# Side-chain requirements of a minibinder against a Bacteroidales lysozyme

The target is a lysozyme from Bacteroidales.

Target sequence: MKQKFLLLAMTLIFTMTVSAKERSPTIPSICDPEKYEIAVRIIKYYETLHRDSWPYVGFGHRVQPNEKFKVNISYRQADSLLRSDLNKLLHYFNGYGDKALILSVLSYNVGLKPLVGGKGKPESRLLQKIKRGENDIEAEYLGFCHWNGKKVDSIKRRRWMELRLLYQLE

Starting binder sequence: MKTKEEKLKEEIKEHPGVFVHVLINDVNGRLAKLAIKVFKKNPDLLKKFKKKMDEGEKGFDPEDKKLLKLFRKKIKENV

Predicted structure:
Amino acid sequence: MKQKFLLLAMTLIFTMTVSAKERSPTIPSICDPEKYEIAVRIIKYYETLHRDSWPYVGFGHRVQPNEKFKVNISYRQADSLLRSDLNKLLHYFNGYGDKALILSVLSYNVGLKPLVGGKGKPESRLLQKIKRGENDIEAEYLGFCHWNGKKVDSIKRRRWMELRLLYQLE
Amino acid sequence: MKTKEEKLKEEIKEHPGVFVHVLINDVNGRLAKLAIKVFKKNPDLLKKFKKKMDEGEKGFDPEDKKLLKLFRKKIKENV
Repeated sequence: MKQKFLLLAMTLIFTMTVSAKERSPTIPSICDPEKYEIAVRIIKYYETLHRDSWPYVGFGHRVQPNEKFKVNISYRQADSLLRSDLNKLLHYFNGYGDKALILSVLSYNVGLKPLVGGKGKPESRLLQKIKRGENDIEAEYLGFCHWNGKKVDSIKRRRWMELRLLYQLE
Repeated sequence: MKTKEEKLKEEIKEHPGVFVHVLINDVNGRLAKLAIKVFKKNPDLLKKFKKKMDEGEKGFDPEDKKLLKLFRKKIKENV
């Protein structure tokens, strides 16, 4: 009786621990978990935790009209929100194989419209090249480095790091 | 043609702050394993990387400080 009770108690503690860990959004099956976690850390590094940058909260999440957030959400909440947003982008790029993650990370920073086009804007050369099945995409990816129409070296360094770690460096 | 190790060596050299964050979150993964190989062969790079870890530590939140401690242990045990 005592051994069965102790075993049940240890099983319950383990189940509770696993359940708590499963509260964050799960990693989509289309993405290598190691690369996914690297992507999360790249986003955190370059976006930083926003504390007073309304309408941006967390790690660069733009608050939507139907959402209610404090300007300084917690790290845990910010991490969950980042993963949720990244997963939506990975779902959007489902079918792009080994390029899905870099397209998702790029879109997280620059938005979808500069990449996919719309409302009078053409589809990007990057996406056109990828749709043709081409793998040499460095020049096109690094080209997403402008702010207010000007090339910004720090943004280009971010693009280079994303590409190297998430696509080129196996 | 550059090897994966040579590519990683150059990237760590150029962007050590990013790699502090990336590597502490991959302490038991493939990228950290490759970085350990690079540090074994490049002690001057490791010395500079350790300095970057020390400089960045005060700005880390508690979760990242725990990961940094684990990565320092990984370096000590394998380099």

All structures and effects on binding are a prediction model's estimates, presumably reasonable but not measured.

## Binder helix 2 and its surroundings

The first design, V22K, looks like a step backward in predicted binding from the starting sequence, which serves as the initial reference. It replaces a small hydrophobic side chain in binder helix 2 with a long, charged one. Neither binder is placed reliably on the target, so contacts cannot explain the difference.

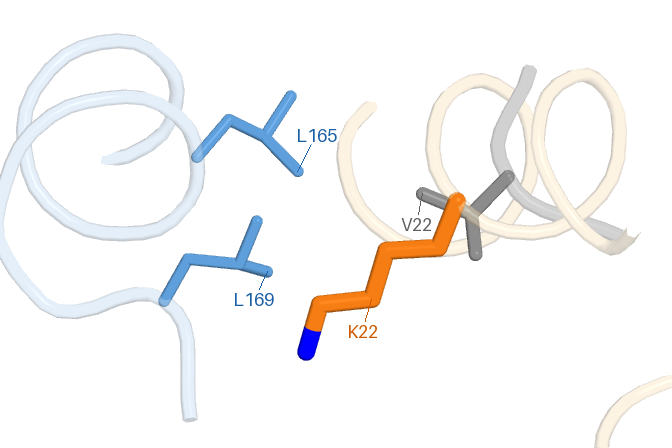
V22K near target Leu165 and Leu169, with the old binder laid onto the new pose, the old side chain in gray, the new one in orange and target residues in blue. Dashes in these pictures mark polar contacts in a single prediction; the text follows the consensus of the predictions, so the two can differ.

H15D+D61K is predicted to weaken binding. One binder loop gains a negative charge and another has a charge reversed, but the binding mode remains unresolved and the cause unclear.

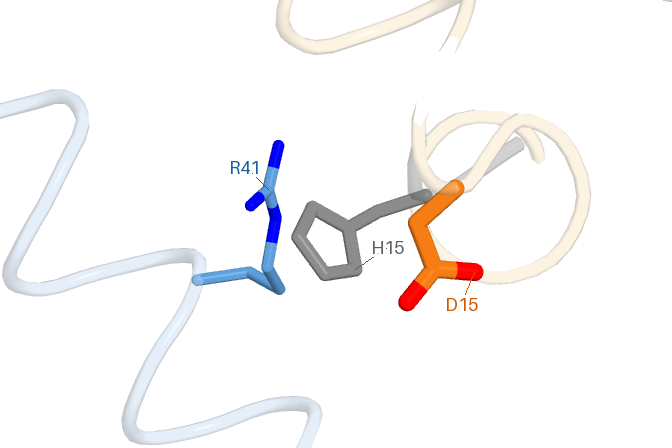
H15D near target Arg41, with the old binder superposed on the new pose.

The binder with V22N+L31Y is a weaker predicted hit than the reference. A polar amide in helix 2 and an aromatic ring in helix 3 still leave its placement uncertain, and the starting sequence is retained.

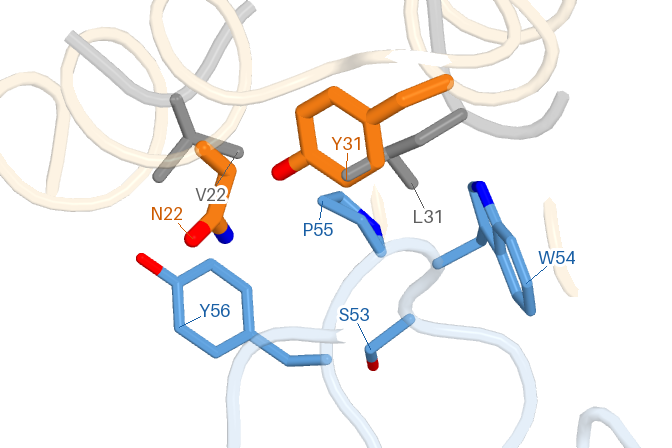
V22N+L31Y with target Ser53, Trp54, Pro55 and Tyr56, the old binder overlaid on the new pose.

## Binder helix 1, the following loop and helix 3

The E11D+D26N variant is expected to bind far more tightly than the reference, and replaces it. The complex is now well defined, with binder Asp11 in helix 1 forming a salt bridge to target Arg164. Aspartate keeps the charge of glutamate on a shorter, less flexible side chain, which may suit this pairing. Binder Asn26 makes no persistent contact, although removing a loop charge could ease the approach to acidic target residues. Neither mutation can be credited alone.

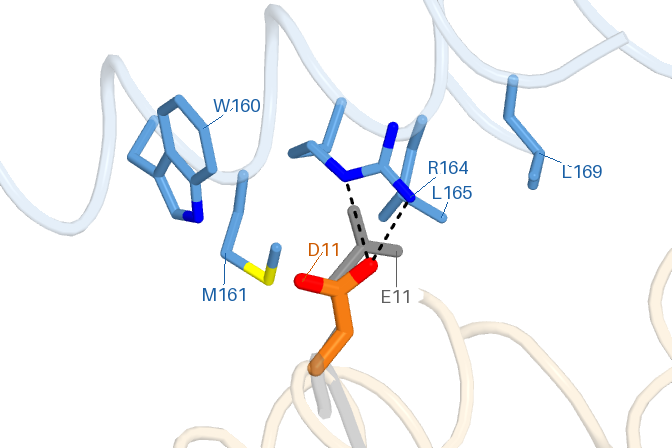
E11D with target Trp160, Met161, Arg164, Leu165 and Leu169.

In the model, the H15K+H21L mutant looks like a large step backward. Binder His15 rests against target Arg157, Trp160 and Met161, whereas lysine keeps only the Met161 packing and brings a positive charge close to Arg157, probably causing repulsion. Binder Leu21 preserves the histidine's contact with target Tyr45 and adds one with Arg41. Elsewhere, binder Asp64 loses its hydrogen bond to target Tyr75, so several changes may share the cost.

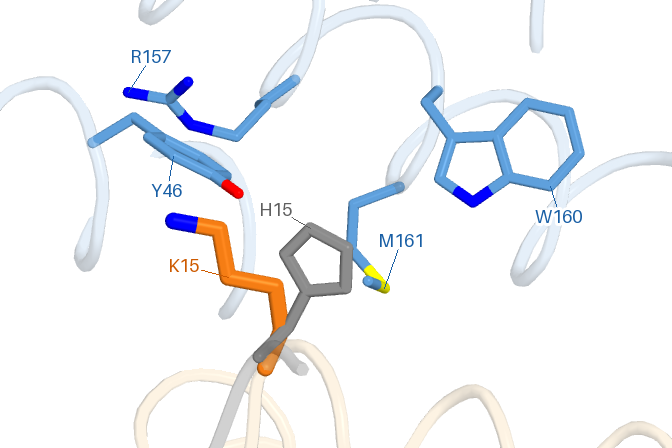
H15K among target Tyr46, Arg157, Trp160 and Met161.

R30Y+L31R greatly weakens computed binding. In helix 3, binder Arg30 forms salt bridges with target Asp32 and Glu34, and the backbones of Arg30 and Leu31 both hydrogen-bond to Glu34. Binder Tyr30 finds no stable partner, while Arg31 lies against target Leu169. Packing increases elsewhere, but apparently cannot offset the loss of this polar network and of the bond from binder Asp64 to target Tyr75.

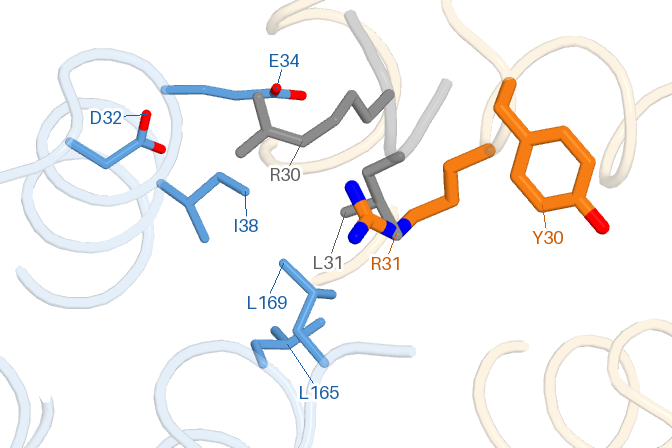
R30Y+L31R with target Asp32, Glu34, Ile38, Leu165 and Leu169.

## The surfaces around target Tyr45 and Met161

The binder with G56M is a stronger predicted hit and becomes the reference. Gly56 in binder helix 4 has no lasting contact with the target, whereas methionine reaches target Tyr45. Its flexible, sulfur-containing side chain suits an aromatic ring, which plausibly explains the gain. Binder His21 also acquires packing and a hydrogen bond with target Arg41.

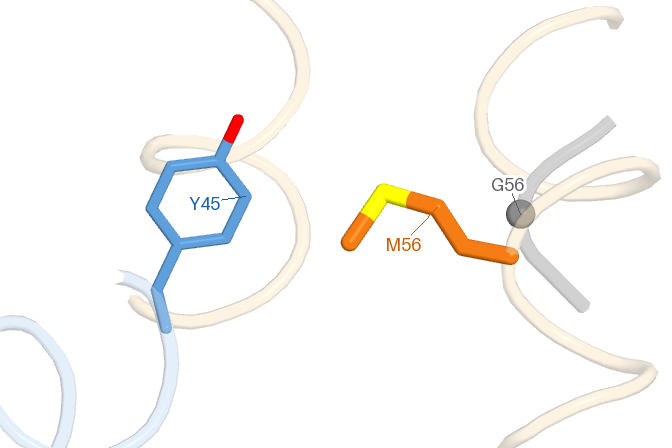
G56M beside target Tyr45.

The K7A+G17P variant is expected to bind less tightly than the reference. Binder position 7 only grazes target Arg164 with either side chain. In helix 2, Pro17 presses against target Tyr45, which glycine merely brushed, but binder Met56 loses that ring and His21 no longer packs against target Arg41. The new contact may displace more useful ones.

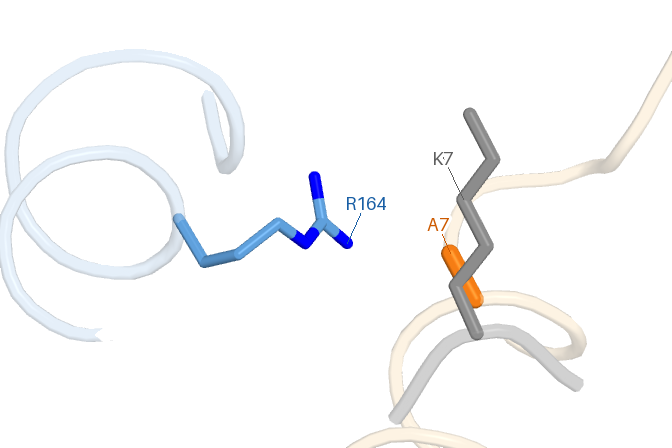
K7A beside target Arg164.

The H15M mutant looks like a step backward in predicted affinity. Methionine retains the binder loop's contact with target Met161 but gives up Arg157. Lysine lost the same packing, which suggests that the flat histidine ring fits against this arginine better than either flexible chain.

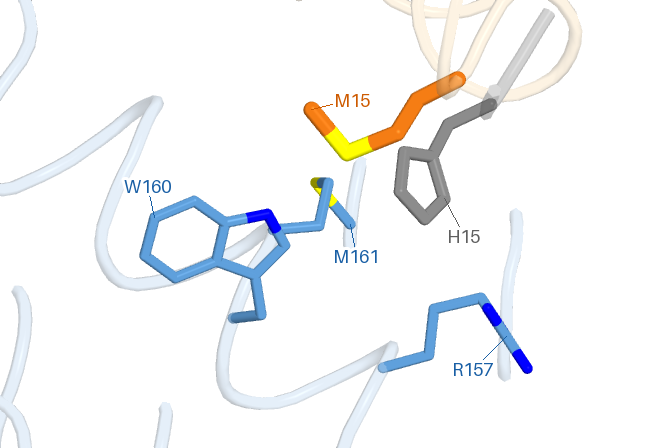
H15M with target Arg157, Trp160 and Met161.

## Along the target helix from Glu34 to Tyr45

V22L+R30A is predicted to weaken binding sharply, and the binder no longer adopts a dependable position. Alanine cannot make the salt bridges of binder Arg30 to target Asp32 and Glu34, and leucine may be too large where binder Val22 met target Ile38. The two effects cannot be separated.

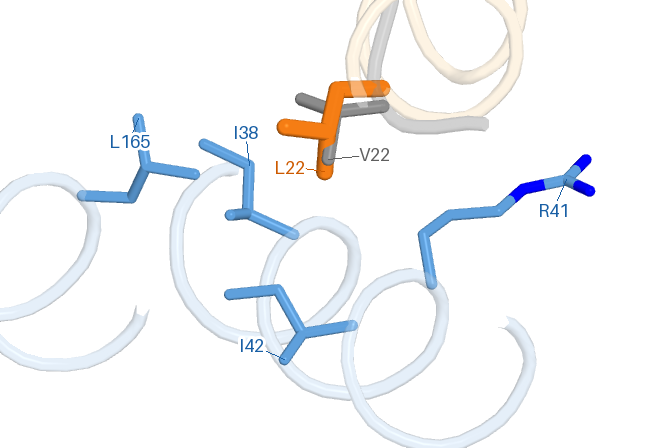
V22L with target Ile38, Arg41, Ile42 and Leu165.

The binder with R30K+L31K is a much weaker computed hit than the reference. Although Lys30 conserves the charge, it holds neither target Asp32 nor Glu34. Binder Lys31 lies against target Ile38, and both backbone bonds to Glu34 disappear. Binder Ile24 and Asn25 gain packing, while Asp64 loses its packing against target Tyr75. Positive charge alone thus seems insufficient, perhaps because arginine's branched head better spans two carboxylates, though the second mutation may also disturb the site.

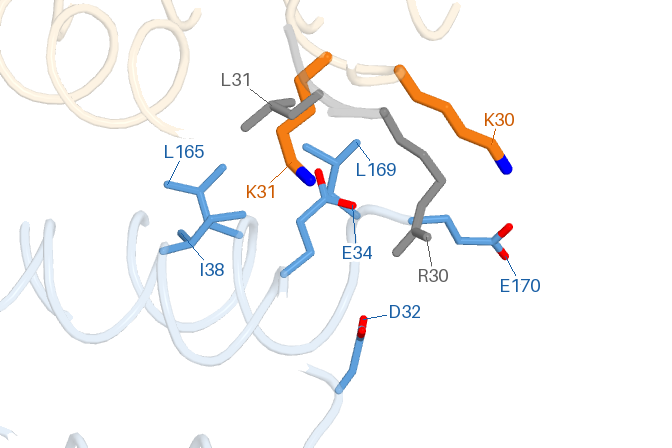
R30K+L31K with target Asp32, Glu34, Ile38, Leu165, Leu169 and Glu170.

The D11Q+L31H variant should, by prediction, bind far less tightly than the reference, and its placement becomes uncertain. Neutral glutamine cannot form the salt bridge to target Arg164. Histidine puts a polar ring where the binder backbone bonded to target Glu34, so either mutation could be responsible.

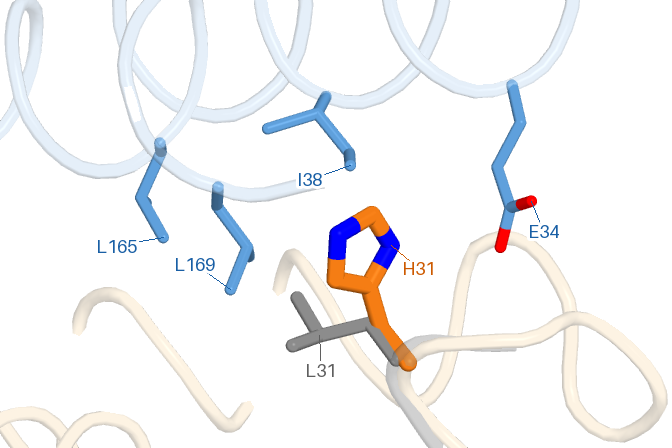
L31H with target Glu34, Ile38, Leu165 and Leu169.

As modelled, the G17Y+H21V mutant looks like a substantial step backward. Binder Val21 still touches target Arg41, but lacks the histidine's hydrogen bond to it and its contact with target Tyr45. Binder Tyr17 now meets Tyr45 while Met56 loses it, as happened with Pro17, suggesting competition for the ring. Binder Asp61 and Asp64 also lose interactions with target Tyr75.

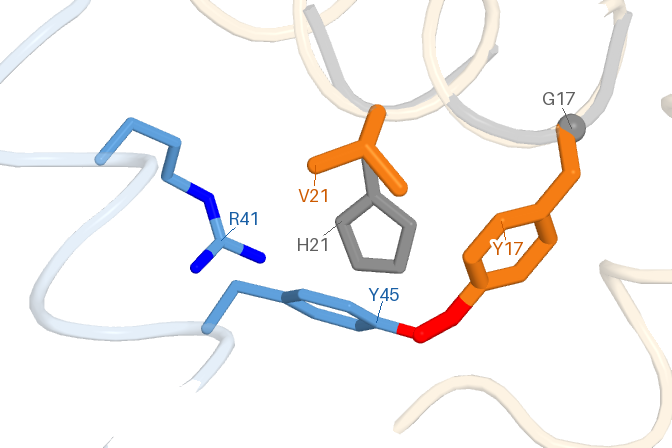
G17Y+H21V with target Arg41 and Tyr45, the old binder laid onto the new pose.

N25G+L70K improves predicted binding, and both mutations pass into the reference. Binder Asn25 packed against and hydrogen-bonded to target Arg41, which glycine scarcely reaches. In exchange, binder His21 bonds to the Arg41 backbone, Val22 packs against Arg41, and Asn26 meets target Glu37. Removing a side chain may let helix 2 settle closer. Binder position 70 has no regular target contact before or after, although an indirect contribution remains possible.

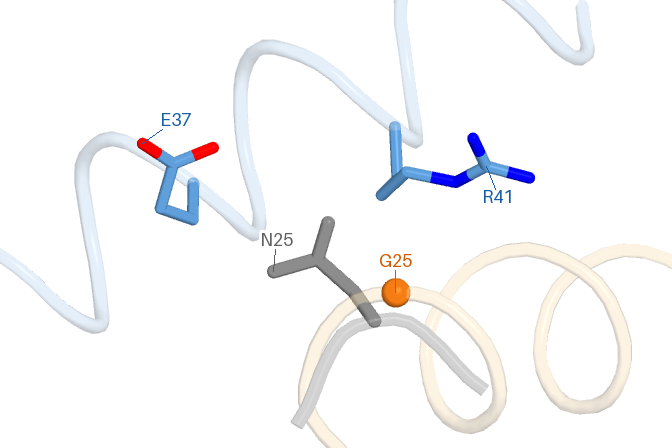
N25G beside target Glu37 and Arg41.

## The edge at target Leu169 and Glu170

The binder with K4L+E63Q is a predicted hit comparable to the reference, which is kept. Binder Leu4 gives up the lysine's hydrogen bond to the backbone of target Glu170, keeps its packing there and adds target Leu169. Binder Gln63 lies against target Tyr75 as glutamate did. The contacts gained with N25G+L70K disappear, so the gains and losses may roughly cancel.

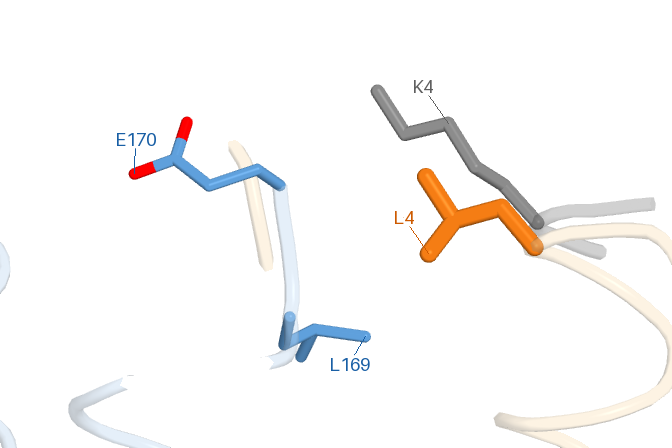
K4L beside target Leu169 and Glu170.

## The interface as a whole

The best design carries E11D+N25G+D26N+G56M+L70K. It has a confidently modelled interface and is predicted to bind far better than the starting binder.

Its sequence is: MKTKEEKLKEDIKEHPGVFVHVLIGNVNGRLAKLAIKVFKKNPDLLKKFKKKMDEMEKGFDPEDKKLLKKFRKKIKENV

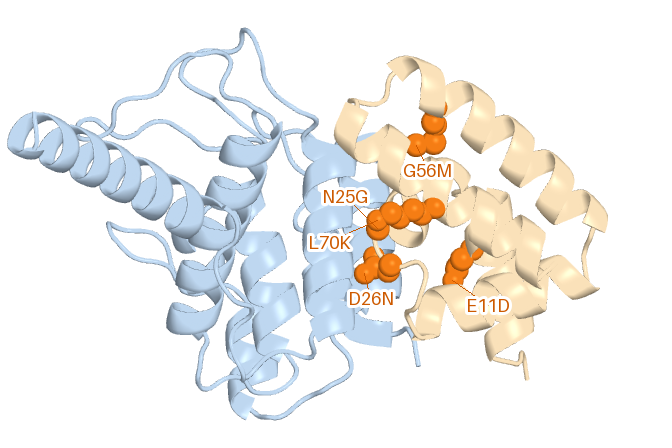
The whole final complex, with the target in pale blue, the binder in pale orange and side chains that differ from the start as orange spheres.

The predictions favor complementary charges at two sites: binder Asp11 against target Arg164, and binder Arg30 against target Asp32 and Glu34. Every design that replaces either residue fares far worse, although each also carries a second mutation. Binder Asp61 and Asp64 add salt bridges to target Arg51 and Arg41, respectively, and both lie against target Tyr75, but their individual contributions are untested.

The modelled interface also relies on close hydrophobic and ring packing. Binder Val18, Phe19, Val22 and Leu31 cover a target surface that includes Ile38, Tyr45, Tyr46, Met161, Leu165 and Leu169. Single mutations support histidine at binder position 15 and methionine at position 56. Paired mutations point, less directly, to histidine at position 21, which both packs and hydrogen-bonds with target Arg41, and to glycine at positions 17 and 25.

The predictions disfavor a positive charge beside target Arg157, charged, polar or larger replacements for binder Val22 and Leu31, and side chains at binder position 17 that appear to compete with Met56 for target Tyr45.